Side-chain preferences of an antibody Fv modelled against an Enterococcus rhodanese domain

The target is a rhodanese domain-containing protein from Enterococcus: MFESISTPDFETLYTNKELNVIDIRETNSYLQGHLAHSISLPVTVLPNMLQKLNKAKTYHIISYSGRRSEVIASFMATKGFHAVHVIGGIKQLSKDF

The starting Fv, with its heavy (HC) and light (LC) chains each numbered sequentially, is: VH: EVQLLESGGGLVQPGGSLRLSCAASGFTFSSSYMSWVRQAPGKGLEWVSSINRDSGFTYYADSVKGRFTISRDNSKNTLYLQMNSLRAEDTAVYYCARLPSLWITPNDDAGVWGQGTTVTVSS VL: QAVLTQPASLSASPGASASLTCTLRSGIDVGGYDIYWYQQKPGSPPQYLLRYHSDLDKQQGSGVPSRFSGSKDASANAGILLISGLQSEDEADYYCMIVHSNRAVFGGGTKLTVL

Computed backbone of the complex, before any changes:
Amino acid sequence: MFESISTPDFETLYTNKELNVIDIRETNSYLQGHLAHSISLPVTVLPNMLQKLNKAKTYHIISYSGRRSEVIASFMATKGFHAVHVIGGIKQLSKDF
Amino acid sequence: EVQLLESGGGLVQPGGSLRLSCAASGFTFSSSYMSWVRQAPGKGLEWVSSINRDSGFTYYADSVKGRFTISRDNSKNTLYLQMNSLRAEDTAVYYCARLPSLWITPNDDAGVWGQGTTVTVSS
Amino acid sequence: QAVLTQPASLSASPGASASLTCTLRSGIDVGGYDIYWYQQKPGSPPQYLLRYHSDLDKQQGSGVPSRFSGSKDASANAGILLISGLQSEDEADYYCMIVHSNRAVFGGGTKLTVL
């Protein structure tokens, strides 16, 4: 139902294309460091915001380690969204920049 | 204390090549996203190229793609710009800079700039 | 069409305020971007002033006076640099910058004259 992408493949895609990236970490974690042009949408806010998201768009879902983003991407897929889980999350991505 | 020092600028003919160097000190170069930005005489700032800390990703302005190559040697704390097929419109002061990367943080400085090195492309 | 548009020049009196705008191209929403501001004086490299995303997500550059502040005007799709209490040394070129598609993109710059 949902897709997954490795951090190397995500980084390649992100550098060549403007993506819709949702960071589901807590706001304080987002403020301490985040991907440029990513949207801060913590899981505590996410249910209230789903109806404002566009189902025609692809959303890449990022958490700290990839575990919570897998769950959230699966949930969004059950609601009709095209959600892509980024394997390894911020933990891996922050090492690569 | 934090310093970026460019070198390698000069006068070159159209179609020629030039290699710029940027010596970094006073910070952890091997962990830094690094960039080249140029400024033509009397004109604004134009981003040229950027490279991530381990050279896994490089980015180029459309105006230089295919002609310029950014690289780095982390063991020498040095950033490079190889410029081939130079054109008159490449005439500018070239700045080595530590600009923001994909990773946005609340750090104090979102850029450290060198003094620049002048490249003149003229017959 | 340019990604970022800045007016070429702006004049203001000492002690007054200047509001410098940085307008994003249609299709690029200012709300999603960190807006970086740089000051450049003649013969010198640019110097970082500040970054603004929101009132809760912003950064003042080291040693930059608090009279420099950032904001956004969503209706104009623009980032704004406000300089209050203008001083003669504020006369300079001012550039905005965003990271868009992993590229640094500068505006054309605004020449601020204090007279």

Every structure here is a computed model of the Fv with its target, and every binding outcome is a prediction, not a measurement.

The starting design serves as the template for the swaps HC N52→H and LC G32→S. HC N52, in CDR-H2, only grazes target D96, while LC G32, in CDR-L1, hydrogen-bonds through its backbone to target H37. Predicted affinity is essentially unchanged, and the template stays. The histidine rests against target D96 and F97 and bonds to the D96 backbone, and the serine bonds to target H37 and meets I39. These added contacts bring no evident benefit.

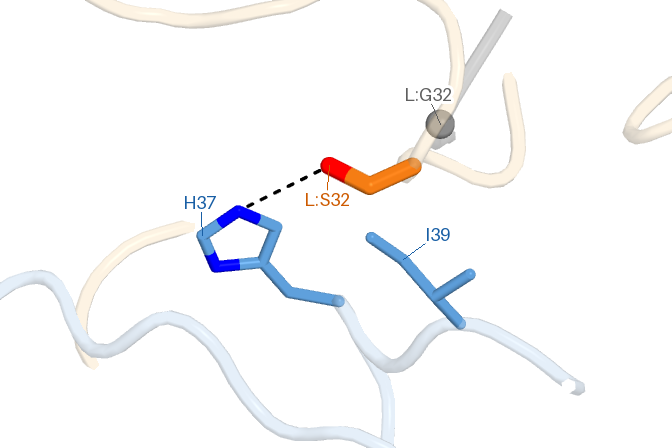
LC G32→S beside target H37 and I39, with the old side chain gray, the new one orange and target residues blue. The close-ups each come from a single predicted structure, whose polar contacts are dashed; some don't hold up in repeat predictions, and the text doesn't count them.

The next variant combines HC I104→G with LC Y33→P. In CDR-H3, HC I104 pairs backbone to backbone with target H34 and lies against H34 and A36; in CDR-L1, LC Y33 hydrogen-bonds to target E18 and leans on H37. The modelled interaction gets weaker, and the Fv cannot be placed reliably. Lost side-chain contacts or altered loop shapes could be responsible, since glycine loosens a backbone and proline constrains it.

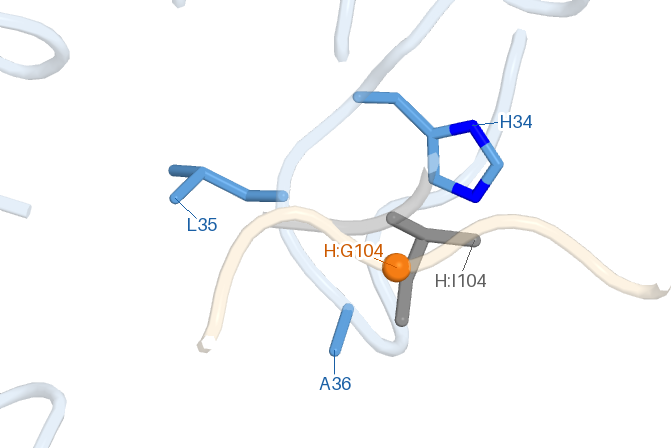
HC I104→G with target H34, L35 and A36.

HC N52→H is then made alone, replacing the asparagine at the edge of target D96. Predicted affinity holds level, so the swap is not kept. The histidine again contacts target D96 and F97, which suggests that simply filling this space is not enough.

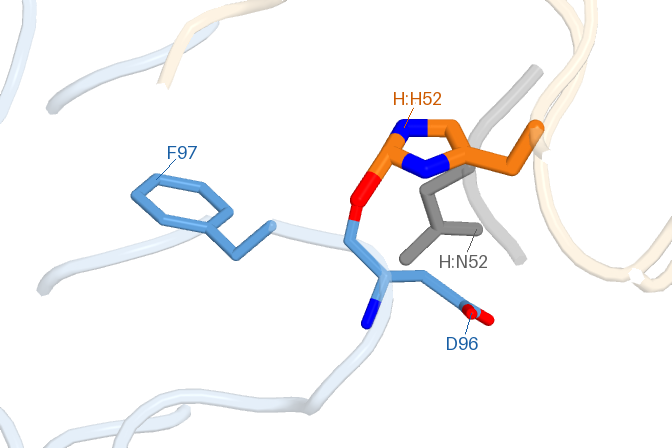
HC N52→H next to target D96 and F97.

HC N52→R puts a longer, charged residue in place of the same asparagine and its faint contact with target D96. Predicted affinity increases greatly, and this variant becomes the template. The arginine forms salt bridges with target E11 and D96, and neighbouring HC R53 now pairs with D96 too. Reach and positive charge probably explain the gain at this acidic patch, as asparagine and histidine are shorter and largely neutral.

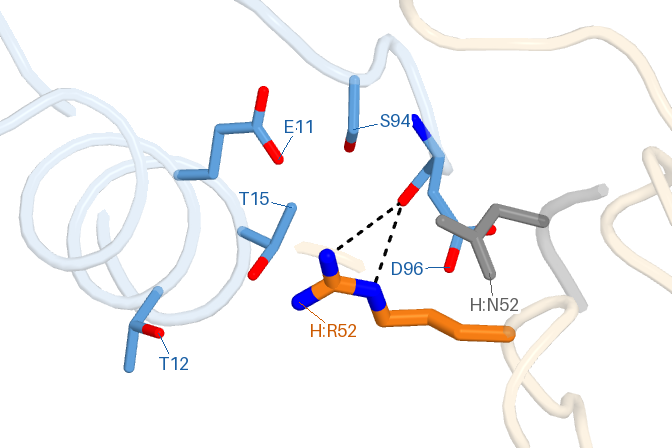
HC N52→R among target E11, T12, T15, S94 and D96.

In CDR-H3, HC W103→L replaces a tryptophan nestled against target G33, H34, L35, I90, K95 and F97. The modelled interaction becomes much weaker, and the tryptophan stays. No dependable binding geometry emerges, but leucine, although hydrophobic, is probably too small to cover the surface that the indole ring spans.

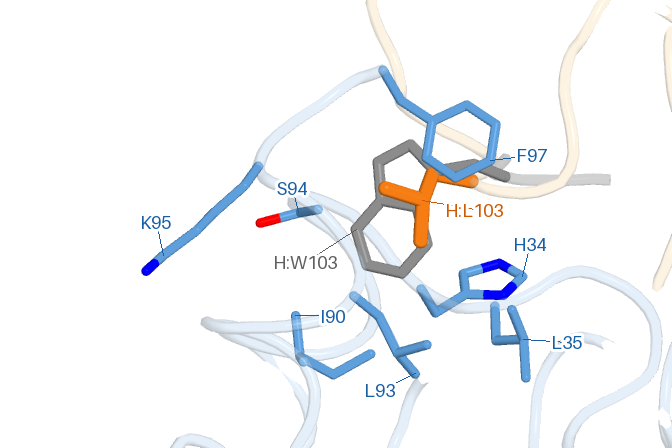
HC W103→L with target H34, L35, I90, K95 and F97.

Another variant pairs HC S101→G in CDR-H3 with LC S101→Y in CDR-L3. The HC serine scarcely reaches target F97, and the LC serine makes a backbone hydrogen bond to target E18. The modelled interaction gets stronger, and both swaps enter the template. The tyrosine lies across target T15, N16 and K17, whereas the glycine just brushes target A36. The new aromatic packing is a plausible cause, though added flexibility in CDR-H3 may also contribute.

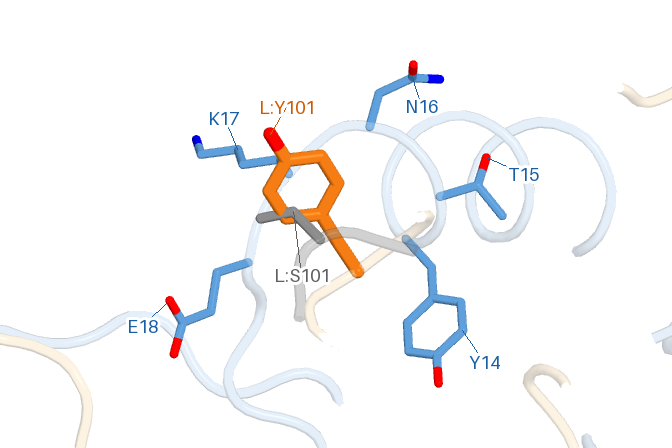
LC S101→Y along target Y14 to E18, with the old binder overlaid on the new pose.

HC W103→F offers a smaller aromatic ring where tryptophan contacts target G33, H34, L35, I90 and F97. Predicted affinity decreases sharply, and the swap is dropped. Phenylalanine keeps most of these neighbours and adds target S94, but loses F97, while the salt bridge from HC R52 to target D96 disappears. Aromatic character alone seems insufficient without the size and shape of the indole.

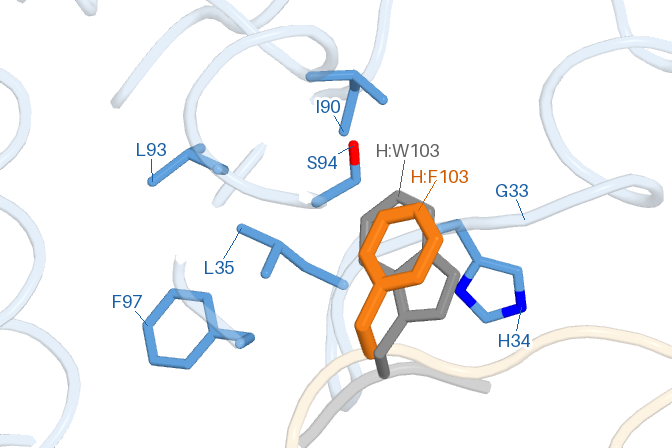
HC W103→F amid target G33, H34, L35, I90, S94 and F97.

LC G32→R and LC H100→W alter marginal contacts, the glycine with target H37 and S38 and the CDR-L3 histidine with target E18. Predicted affinity increases, so the template takes on both. The arginine hydrogen-bonds to target N20 and the backbones of L19 and H37, while the tryptophan still only skims E18. Arginine, a long hydrogen-bond donor suited to exposed carbonyls, looks the likelier contributor, but neither swap is tested alone.

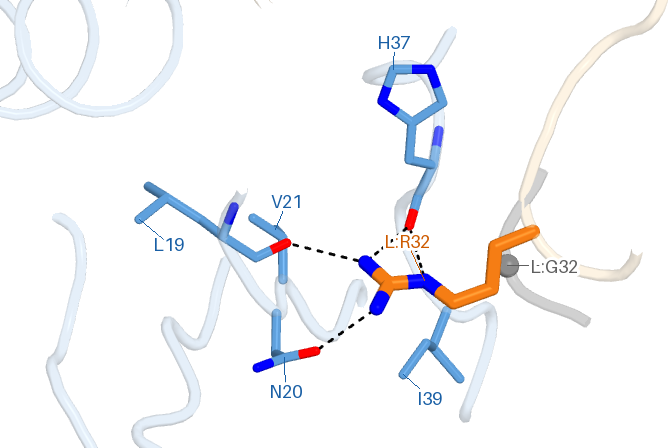
LC G32→R near target L19, N20, V21, H37 and I39.

HC L102→T and HC W103→Y change adjacent CDR-H3 residues. The leucine contacts target Y14, T15, A36 and F97, the tryptophan covers target G33 to L35, I90 and K95, and both bond to the F97 backbone. A much weaker modelled interaction results, and neither is kept. The new residues occupy similar sites, with tyrosine bonding to the target G33 backbone, but the backbone bonds to F97 are gone. Smaller, more polar side chains probably fit this largely hydrophobic surface less well.

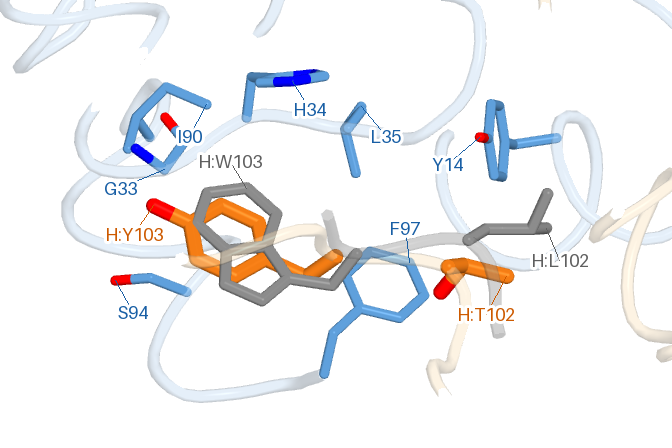
HC L102→T and HC W103→Y with target Y14, G33, H34, L35, I90, S94 and F97.

The swaps HC Y33→L and LC D34→Y come next. HC Y33, in CDR-H1, sits against target D96 and F97, and LC D34, in CDR-L1, hardly meets target A36. There is no appreciable change in predicted affinity, and the template stands. Leucine retains only a glancing contact with target D96, while the new tyrosine bonds to target H34 and rests on A36. A loss on one chain may offset a gain on the other.

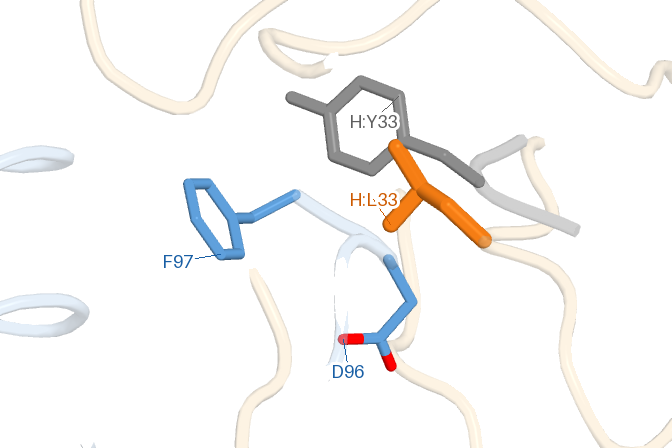
HC Y33→L beside target D96 and F97.

HC R52→N is combined with HC I104→V. The arginine bridges target E11 and D96, and the isoleucine lies on target H34 and A36. Predicted affinity decreases steeply, leaving the template in place. Valine reproduces the isoleucine contacts, but asparagine offers only a hydrogen bond to the target D96 backbone. The missing salt bridges are the likely cause, consistent with the earlier effect of HC N52→R alone, although a cost from valine cannot be excluded.

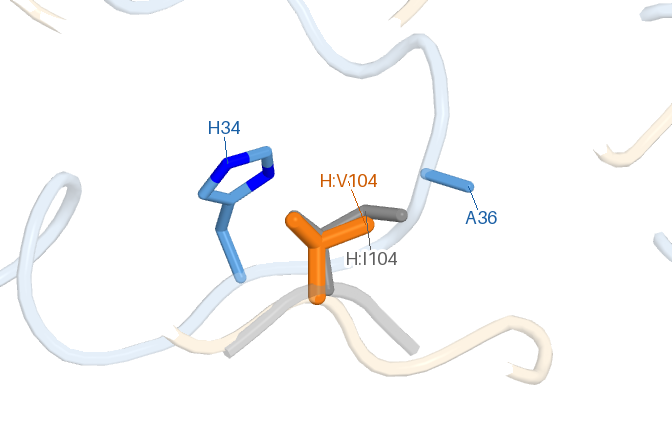
HC I104→V against target H34 and A36.

HC W103→E introduces an acid where the indole meets target G33 to L35, I90 and K95. The modelled interaction is far weaker than the template's, and no trustworthy arrangement of the complex is obtained. Glutamate presumably forfeits the broad packing and places a charge where shedding water is costly.

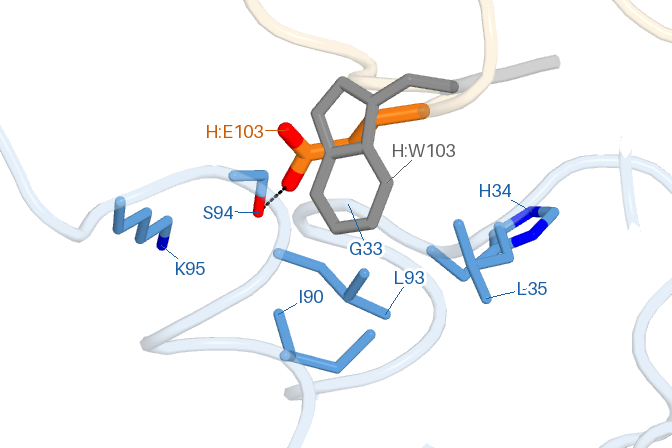
HC W103→E with target G33, H34, L35, I90 and L93 to K95.

LC D34→N and LC Y101→R replace an aspartate at the fringe of target A36 and a tyrosine lying on target T15 and N16. Predicted affinity decreases, and the pair is set aside. The asparagine remains peripheral, the arginine contacts only target N16, and LC N102 loses a hydrogen bond to the target T15 backbone. A flat ring may support this end of the target helix better than a flexible, charged chain.

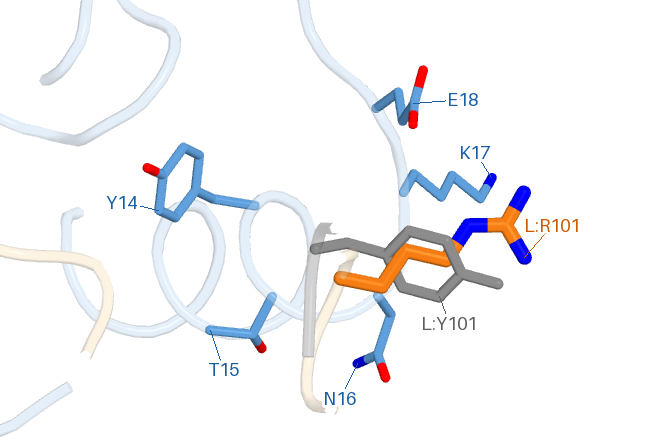
LC Y101→R alongside target Y14, T15, N16, K17 and E18.

HC Y33→H accompanies HC L102→F. The tyrosine touches target D96 and F97, and the leucine fits among target Y14, T15, A36 and F97. The modelled interaction weakens, so the template retains both originals. Histidine finds no lasting target contact, and phenylalanine loses the packing with target A36 and the backbone bond to F97. Either the shorter reach at HC 33 or the extra bulk at HC 102 could account for the decline.

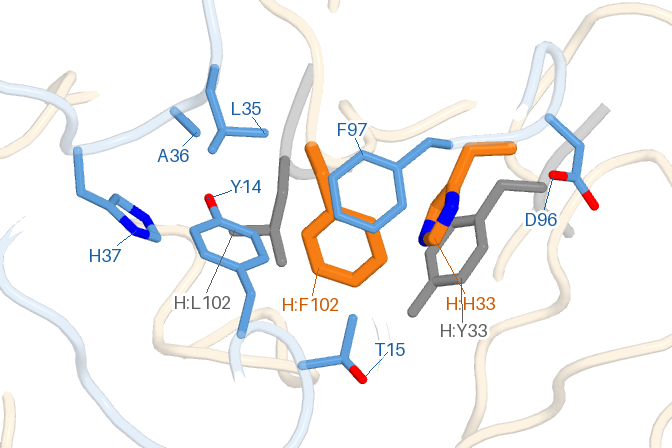
HC L102→F and HC Y33→H with target Y14, T15, A36, D96 and F97.

In the variant carrying LC R32→N and LC D57→S, the outgoing arginine bonds to target L19, N20 and H37, and the CDR-L2 aspartate touches target L31 and bonds to H34. The decrease in predicted affinity is large, and neither swap is adopted. Asparagine now lies against target I39, and serine is almost clear of L31. Both shorter side chains seem unable to reach the former hydrogen-bond partners, though their separate costs are unknown.

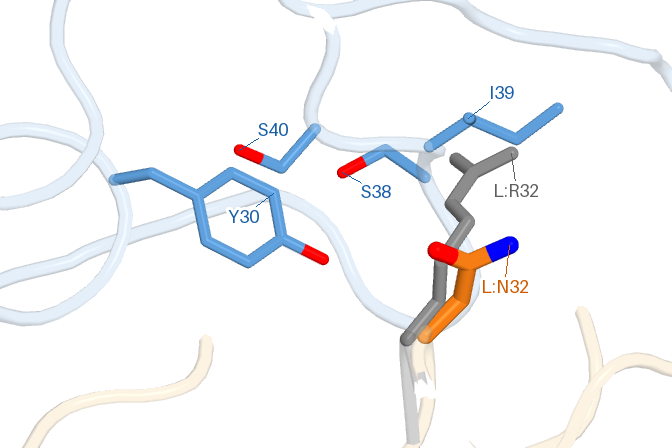
LC R32→N near target Y30, S38, I39 and S40, with the old binder overlaid on the new pose.

LC L56→F enlarges a CDR-L2 residue that only brushes target L31. The modelled interaction is about as strong as before, and the template is unchanged. Phenylalanine makes the same slight contact, suggesting that this position lies at the rim of the interface.

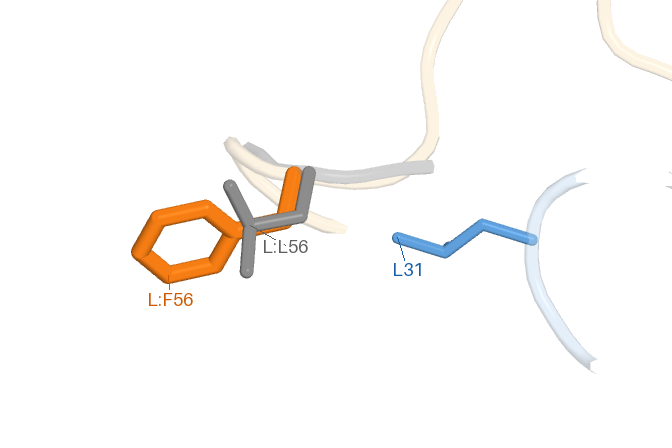
LC L56→F next to target L31.

HC Y59→V and LC V99→T alter a CDR-H2 tyrosine in faint contact with target T15 and N16 and a CDR-L3 valine whose backbone bonds to target H37. Predicted affinity decreases, and the variant is not carried forward. Threonine adds a hydrogen bond to target H37, but the new valine has no stable target contact, and HC R52 loses its salt bridge to target D96. Disturbance around CDR-H2 may outweigh the added bond.

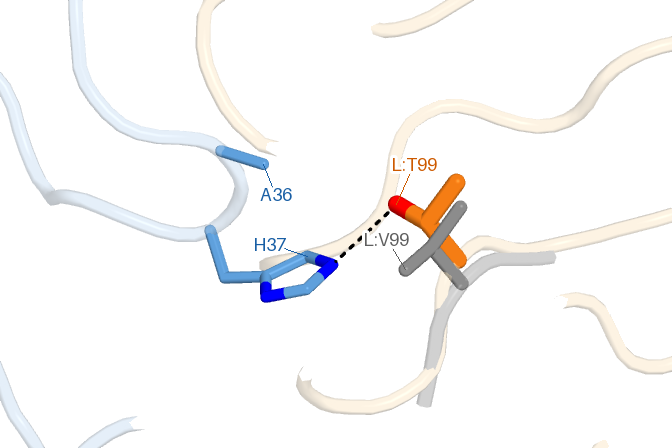
LC V99→T beside target A36 and H37.

LC Y33→T shortens the residue that hydrogen-bonds to target E18 and leans on H37. The modelled interaction gets weaker, and tyrosine is retained. Threonine still touches target H37 and now bonds to it, but the link to E18 is lost. The tyrosine ring probably serves to hold its hydroxyl far enough out to meet the glutamate.

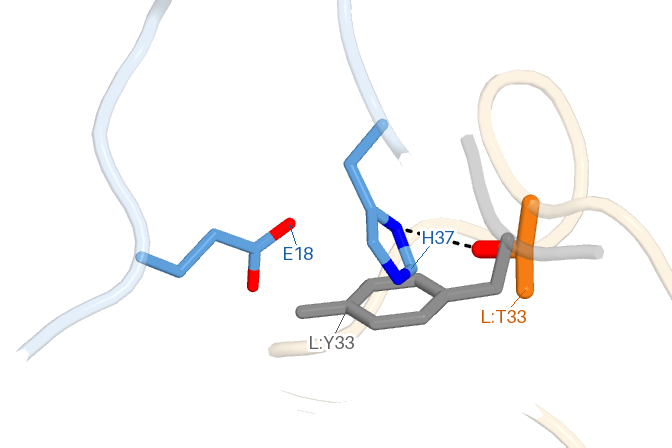
LC Y33→T with target E18 and H37.

The best design overall by predicted affinity, far above the start, carries HC N52→R, HC S101→G, LC G32→R, LC H100→W and LC S101→Y: VH: EVQLLESGGGLVQPGGSLRLSCAASGFTFSSSYMSWVRQAPGKGLEWVSSIRRDSGFTYYADSVKGRFTISRDNSKNTLYLQMNSLRAEDTAVYYCARLPGLWITPNDDAGVWGQGTTVTVSS VL: QAVLTQPASLSASPGASASLTCTLRSGIDVGRYDIYWYQQKPGSPPQYLLRYHSDLDKQQGSGVPSRFSGSKDASANAGILLISGLQSEDEADYYCMIVWYNRAVFGGGTKLTVL

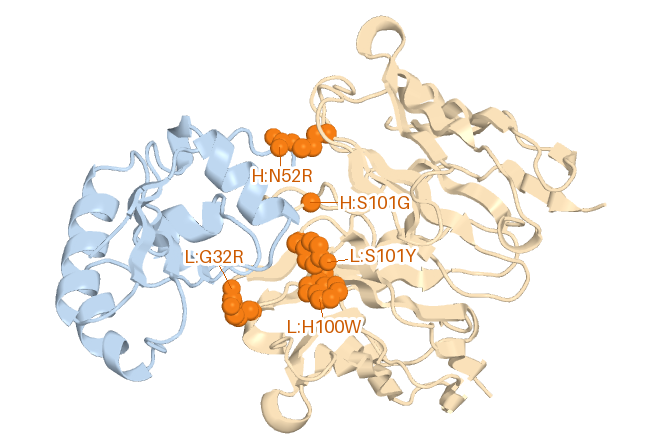
The whole final complex, with the target pale blue, the binder pale orange and side chains that differ from the start as orange spheres.

Against this target, the predictions favor a hydrophobic CDR-H3 core at HC 102 to 104, paired through its backbone with target H34, A36 and F97. Tryptophan at HC 103 is the clearest preference, since leucine, phenylalanine and glutamate each greatly decrease predicted affinity, as does tyrosine together with HC T102. Aliphatic residues are favored on either side, leucine at HC 102 and isoleucine at HC 104, although that evidence comes from paired swaps.

Around the core, the models favor side chains long enough to reach polar partners: arginine at HC 52 for target E11 and D96, arginine at LC 32 for target N20 and nearby backbone, and tyrosine at LC 33 for target E18. Paired swaps also support tyrosine at LC 101 over target T15 and N16, and aspartate at LC 57 beside target H34. The predictions argue against shrinking the core or making it polar, shortening the outer hydrogen-bonding residues, and removing the positive charge that faces the target's acidic patch.